Substitutions in a nanobody designed against a helix-turn-helix regulator

Target, a helix-turn-helix transcriptional regulator from Bacillaceae (possibly one domain): MVHYEPSSFHLIREIKRMMTEKEYYFLLRRKKKITHIEIAKHIGCSQSLISRYERGNSDMSKIKIEKYRSYIDQK

Starting nanobody: QVQLQESGGGLVQAGGSLRLSCAASGRTLDPPYMAWFRQTPGKEREFVAAIQWEIGRPLYADSVKGRLTISRGNAKNTVSLQMNVLKPDDTAVYYCAALVERGGRYYTYWGQGTQVTVSS

The predicted pose of the binder on its target:
Amino acid sequence: MVHYEPSSFHLIREIKRMMTEKEYYFLLRRKKKITHIEIAKHIGCSQSLISRYERGNSDMSKIKIEKYRSYIDQK
Amino acid sequence: QVQLQESGGGLVQAGGSLRLSCAASGRTLDPPYMAWFRQTPGKEREFVAAIQWEIGRPLYADSVKGRLTISRGNAKNTVSLQMNVLKPDDTAVYYCAALVERGGRYYTYWGQGTQVTVSS
Repeated sequence: MVHYEPSSFHLIREIKRMMTEKEYYFLLRRKKKITHIEIAKHIGCSQSLISRYERGNSDMSKIKIEKYRSYIDQK
Repeated sequence: QVQLQESGGGLVQAGGSLRLSCAASGRTLDPPYMAWFRQTPGKEREFVAAIQWEIGRPLYADSVKGRLTISRGNAKNTVSLQMNVLKPDDTAVYYCAALVERGGRYYTYWGQGTQVTVSS
């Protein structure tokens, strides 16, 4: 049985207090339903690079990271 | 809907260990975070630990850092809490939780809880 509690800000608040900027944007991208395909088109890279970057399996240039974050913020 | 099942609670002596498990089932959505909270009678639920399922970096409350370890389980949407060097103060009902994105908002789903009792 699933318990749903409207005041769920305690979990998200704890997570936000301790998350890295990479984790913050990963979560925000998902919340806004921005796909890897969509954002890869915006910044001019493969969707697999976005996926690997988010997982910590690859890095991106500072310019690509800035475009990635700016795109998520402005949506 | 997300359904959460906790297991592994029980009675243990101070200094001992327990391993809790939680599995999310009955749905197709992948919660980005799963977590453990605990509650003693008369108090609000207290955050213990969380983990981002894809990345696997754990987050801990200061009170449990270094003694408790959250990790991803073997099965998808499964997490474990390894509890070492247990103290009587760790006695509580431990609740599994999952963060879900829905309609542009964050929601928390809760399990039923599993009792952990640490005797002196």

The site was mostly helical. It included the target's nonpolar Leu11, Ile12, Ile15, Met18, Phe26 and Leu27 and its charged Glu23, Arg30 and Lys31. All structures and binding changes were computed, not measured. Numbering is sequential along each chain, and residues are the binder's unless assigned to the target. Each variant was made from, and compared with, the best design to that point, termed the parent sequence.

Variant 1 carried lysine in place of Arg57 (CDR2) and histidine in place of Arg102 (CDR3). Arg57 had hydrogen-bonded to the target's Met18 backbone and formed a salt bridge with target Glu23, while Arg102 had only grazed target Tyr4. A large impairment was predicted, and the pair was discarded. No reliable pose emerged. Lysine keeps the charge but may not bridge both partners as arginine's broad guanidinium can, although its effect was not isolated.

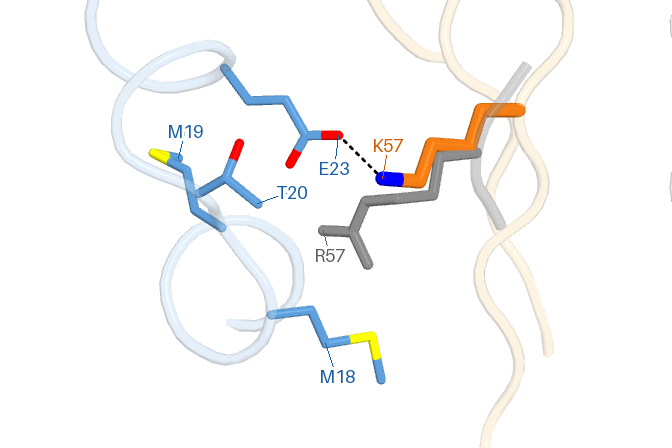
Lysine (orange) in place of Arg57 (gray), with target Met18, Thr20 and Glu23 (blue). The close-ups each come from a single predicted structure, whose polar contacts are dashed; the text follows the consensus of the predictions, so the two can differ.

Variant 2 had methionine in place of Arg57, the partner of target Met18 and Glu23. Predicted binding was far worse than that of the parent sequence, which was retained. The complex could not be modelled with confidence. Methionine is long but uncharged and its side chain donates no hydrogen bonds, suggesting that this position needed arginine's polar end.

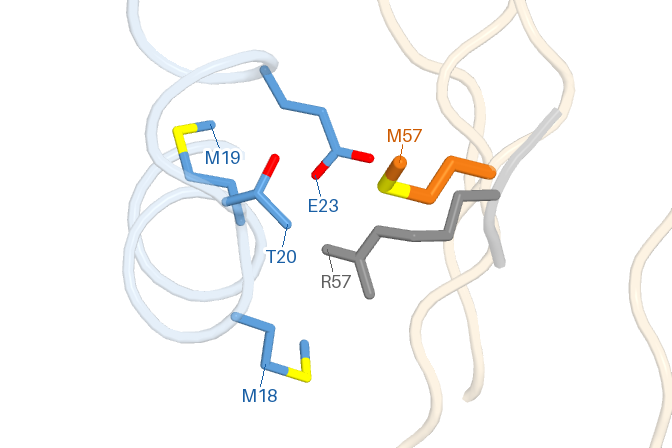
Methionine in place of Arg57, overlaid on the parent pose, with target Met18 and Glu23.

Variant 3 put leucine in place of Pro32 (CDR1), which had rested against target Leu27 and Arg30. In the model this hurt binding, and proline was kept. Leucine touched the same residues, but the hydrogen bonds from Asp30 to target Arg30 and from Arg57 to target Met18 disappeared, as did the contact of Leu99 with target Leu27. Proline's rigid ring may have helped set the shape of the loop.

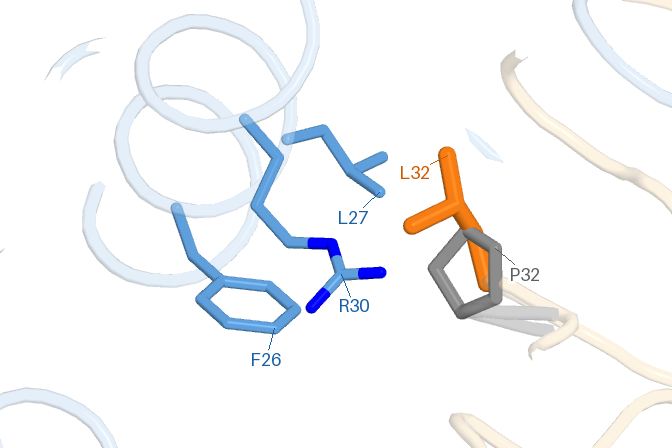
Leucine in place of Pro32, with target Phe26, Leu27 and Arg30.

Variant 4 combined aspartate in place of Tyr33 and isoleucine in place of Ala35 (both CDR1) with isoleucine in place of Leu59 (CDR2). Tyr33 had contacted target Ile15 and Leu27, Ala35 had brushed target Leu11, and Leu59 had covered target Ile15 and Met18. The complex was predicted to be much more loosely bound, and the set was dropped. Its geometry was uncertain. A carboxylate against nonpolar residues was a plausible cause, but the isoleucines could also have contributed.

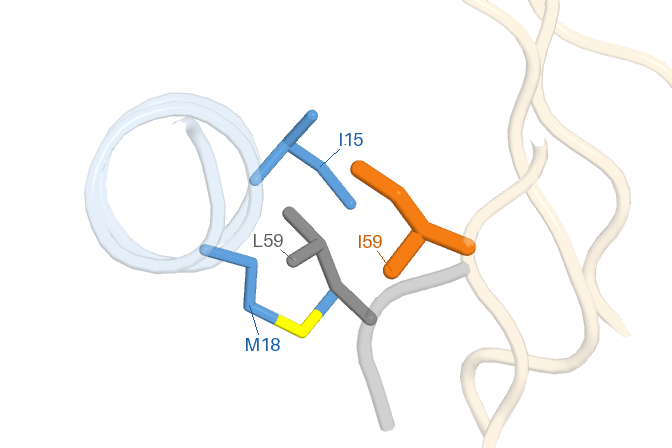
Isoleucine in place of Leu59, with target Ile15 and Met18.

Variant 5 had arginine in place of Gln52 and leucine in place of Ile55 (both CDR2), plus alanine in place of Thr108 (CDR3). Gln52 had touched target Phe26, and Ile55 target Glu54. Thr108 had met target Leu11 and hydrogen-bonded to the target's Ser8 backbone. This binder was expected to bind far less strongly and was set aside. Without a dependable pose, the lost hydroxyl, added charge and altered branching could not be told apart.

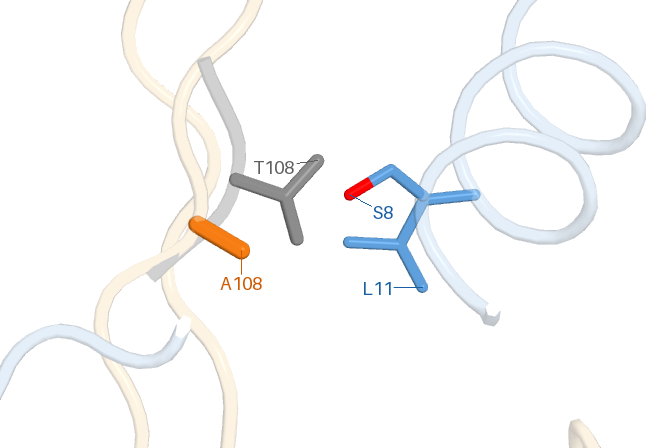
Alanine in place of Thr108, with target Ser8 and Leu11.

Variant 6 carried asparagine in place of Gln52 and, in CDR3, leucine in place of Glu101 and phenylalanine in place of Tyr106. Gln52 had touched target Phe26. Glu101 had contacted target Arg30 and Lys31, forming a salt bridge with the former, and Tyr106 had lain against target Ile12, Leu27 and Lys31. An improvement was predicted, and this became the parent sequence. Asn52 and Leu101 kept the same neighbors, without the salt bridge. Phe106 kept only target Ile12 and Leu27, which plausibly suited a ring with no hydroxyl, and the Gly104 backbone gained a hydrogen bond to target Lys31. No single substitution could be credited.

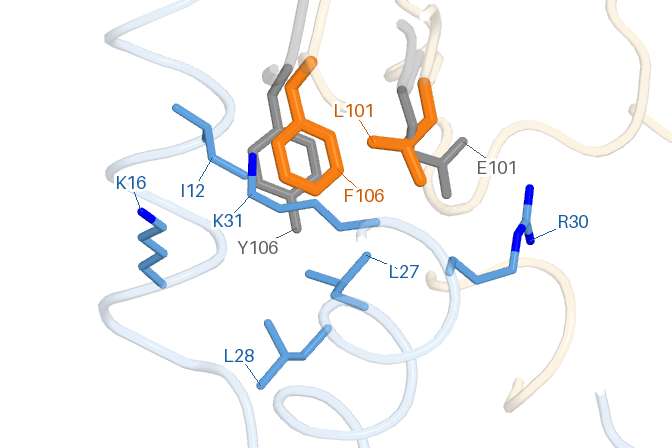
Phenylalanine in place of Tyr106 and leucine in place of Glu101, with target Ile12, Leu27, Arg30 and Lys31.

Variant 7 put arginine in place of Ile55, by then against target Glu23 and Phe26, and threonine in place of Tyr107 (CDR3), which had just reached target Ser8. Computed binding fell far below that of the parent sequence, and neither was kept. No trustworthy pose was obtained. Arginine may have been repelled by the target's nearby Lys22 and Arg55, although the threonine could also have been responsible.

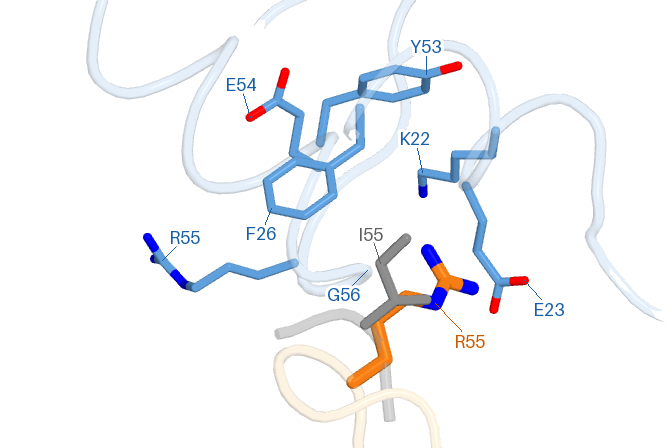
Arginine in place of Ile55, with target Lys22, Glu23, Phe26 and Arg55.

Variant 8 had valine in place of Ile55, the neighbor of target Glu23 and Phe26. The calculation indicated weaker binding, so isoleucine stayed. Valine still met target Glu23 but no longer Phe26, suggesting that it was too short to fill this part of the site.

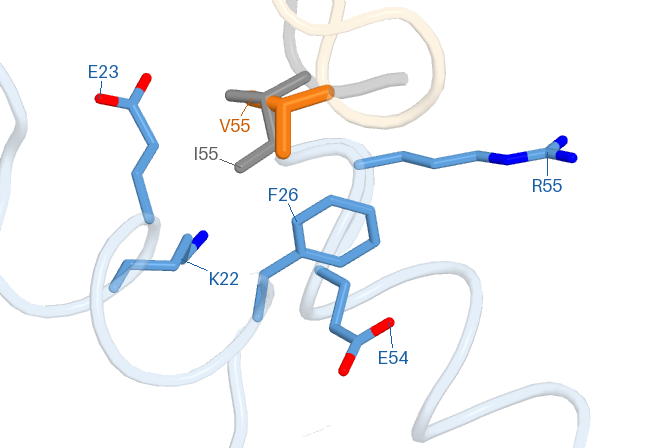
Valine in place of Ile55, with target Glu23 and Phe26.

Variant 9 combined isoleucine in place of Arg57, phenylalanine in place of Leu59 and leucine in place of Phe106. Arg57 had bonded to target Met18 and Glu23, Leu59 had covered target Ile15 and Met18, and Phe106 had touched target Ile12 and Leu27. The modelled complex was far less tightly bound, and the variant was rejected. Its pose was unresolved. Given variant 2, losing arginine may have been sufficient, leaving the other substitutions unjudged.

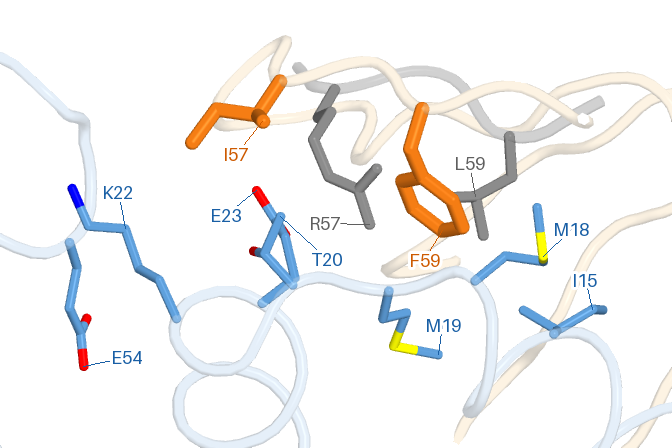
Isoleucine in place of Arg57 and phenylalanine in place of Leu59, with target Ile15, Met18 and Glu23.

Variant 10 carried arginine in place of Tyr33, tyrosine in place of Phe106 and aspartate in place of Tyr107. The outgoing residues had met, respectively, target Ile15 and Leu27, target Ile12 and Leu27, and, faintly, target Ser8. The binder was predicted to bind much less strongly and was not carried forward. No convincing pose was found. As in variant 4, a charge at position 33 may have suited its nonpolar neighbors poorly, but again it was not tested alone.

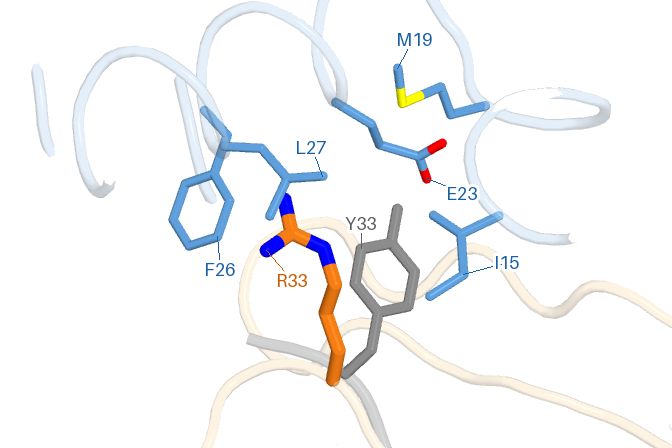
Arginine in place of Tyr33, overlaid on the parent pose, with target Ile15, Glu23 and Leu27.

Variant 11 restored glutamate in place of Leu101, which had lain against target Arg30 and Lys31. The prediction was an improvement, and this became the parent sequence. The salt bridge to target Arg30 returned and Pro32 gained contact with target Phe26, while Gly104 lost its hydrogen bond. An acid probably suited this basic patch better than leucine. The gain in variant 6 therefore appeared to come from Asn52, Phe106 or both.

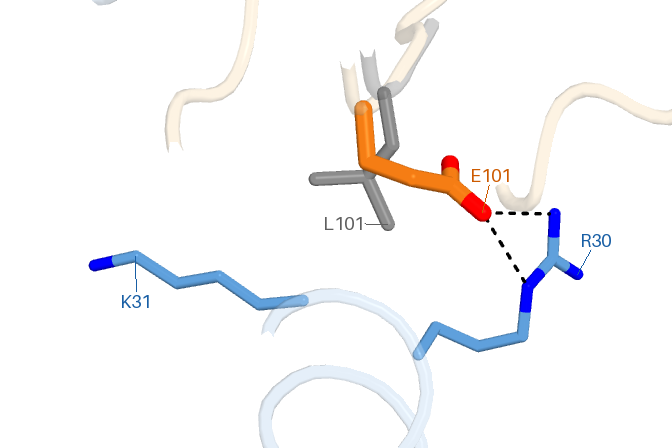
Glutamate in place of Leu101, with target Arg30 and Lys31.

Variant 12 had alanine in place of Leu59, which had covered target Ile15 and Met18. Modelled binding was worse than that of the parent sequence, and leucine was retained. Alanine reached only target Met18, and Ala35 lost contact with target Leu11. A methyl group probably buried too little of this hydrophobic surface.

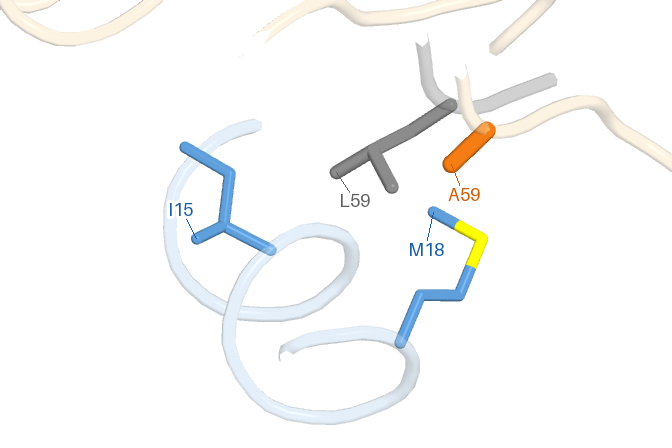
Alanine in place of Leu59, with target Ile15 and Met18.

Variant 13 put tryptophan in place of Tyr33, the neighbor of target Ile15 and Leu27. This was computed to hurt binding and was not adopted. Tryptophan kept target Ile15 but exchanged Leu27 for Glu23, and Glu101 lost its salt bridge to target Arg30. The larger ring may have disturbed the fit along this helix.

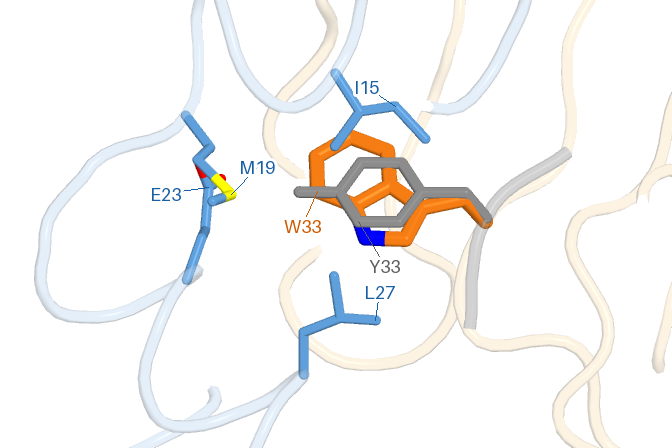
Tryptophan in place of Tyr33, with target Ile15, Glu23 and Leu27.

Variant 14 carried phenylalanine in place of Leu99 (CDR3) and valine in place of Thr108. Leu99 had sat against target Leu11 and Ile12, while Thr108 had touched target Leu11 and, in this parent, hydrogen-bonded to the target's Ser7 backbone. The predicted complex was much looser, and both were discarded. The binder could not be placed reliably. Crowding at position 99, loss of the hydroxyl at 108, or both may have been responsible.

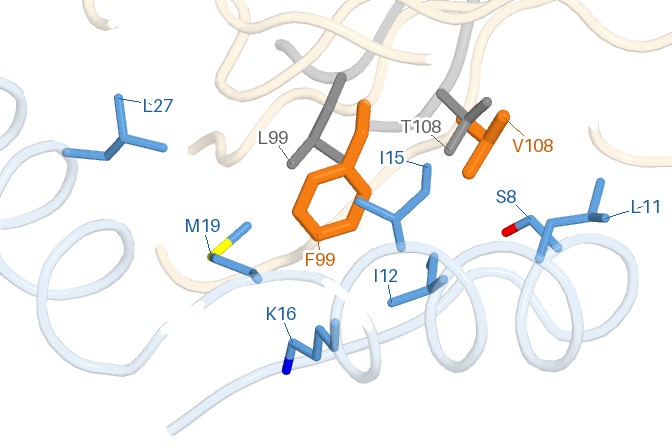
Phenylalanine in place of Leu99 and valine in place of Thr108, with target Ser8, Leu11, Ile12 and Ile15.

Variant 15 had tryptophan in place of both Pro32 and Glu54 (CDR2), and phenylalanine in place of Leu59. Pro32 had contacted target Phe26, Leu27 and Arg30; Glu54, target Phe26; and Leu59, target Ile15 and Met18. The binder was expected to bind far less strongly, and the parent sequence stood. The pose shifted, with Trp32 on target Tyr24, Leu27 and Leu28, Trp54 on target Phe26 and Arg30, and Phe59 keeping leucine's partners. Asp30 lost its hydrogen bond and salt bridge to target Arg30, and framework Phe47 left target Met18. The combined bulk probably displaced the binder.

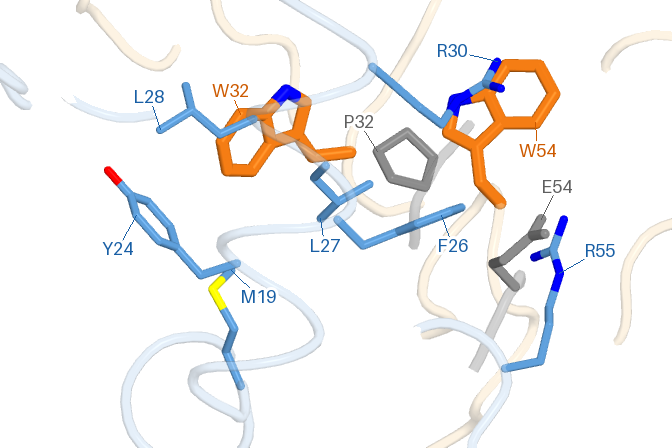
Tryptophan in place of Pro32 and Glu54, with target Tyr24, Phe26, Leu27 and Arg30.

Variant 16 put phenylalanine in place of Asn52, which had touched target Phe26, and tyrosine in place of Ile55, which had met target Glu23 and Phe26. An improvement was predicted, and both were adopted. Phe52 contacted target Glu23 and Phe26, and Tyr55 lay against target Lys22, Glu23 and Arg55. Both Tyr55 and Tyr33 gained hydrogen bonds to target Glu23. These gains apparently outweighed the loss of the Asp30 salt bridge and of contacts from Leu59 to target Ile15 and Leu99 to target Leu11. The two rings were not tested separately.

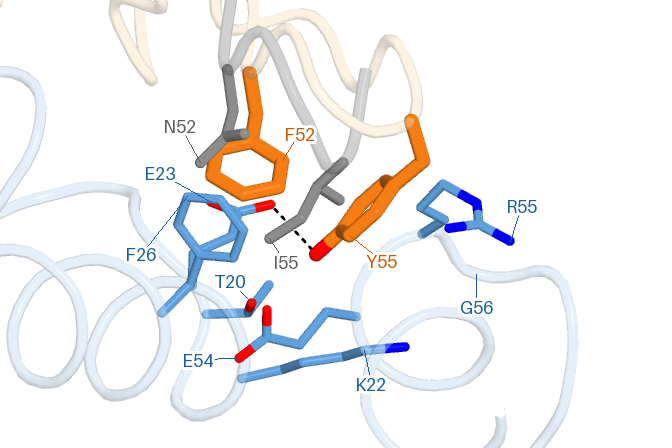
Tyrosine in place of Ile55 and phenylalanine in place of Asn52, with target Lys22, Glu23, Phe26 and Arg55.

Variant 16 was the best design, differing from the start by Phe52, Tyr55 and Phe106. Its interface was modelled with confidence, and its predicted binding was far better than that of the starting nanobody.

Final sequence: QVQLQESGGGLVQAGGSLRLSCAASGRTLDPPYMAWFRQTPGKEREFVAAIFWEYGRPLYADSVKGRLTISRGNAKNTVSLQMNVLKPDDTAVYYCAALVERGGRFYTYWGQGTQVTVSS

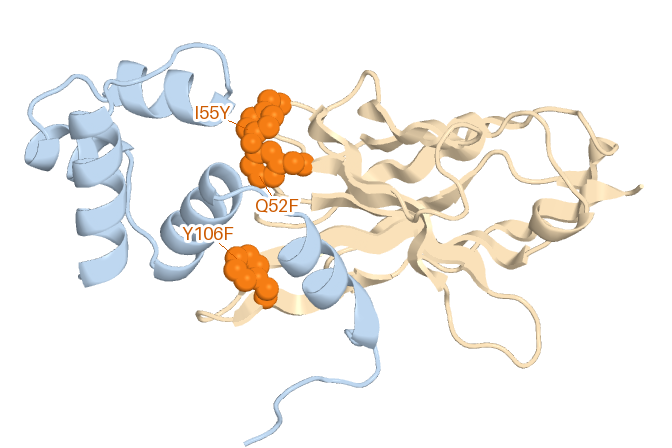
The final complex, with the target pale blue, the binder pale orange and side chains differing from the start as orange spheres.

The predictions favored a binder that surrounded target Glu23 with polar partners: Arg57, which also bonded to the target's Met18 backbone, and the hydroxyls of Tyr33 and Tyr55. They favored nonpolar cover nearby, with Pro32 and Phe52 on target Phe26, Tyr33 and Phe106 on target Leu27, Leu99 on target Ile12 and Ile15, framework Phe37 on target Leu11, and Phe47 and Leu59 on target Met18. Glutamate was preferred to leucine at position 101, beside target Arg30 and Lys31, although the final model showed it only touching Lys31.

The predictions argued against removing the polar end of Arg57, shortening the side chains at 55 or 59, and enlarging those at 32 or 33. Charge at 33 and loss of the Thr108 hydroxyl were also suspect, but were seen only in combination with other substitutions.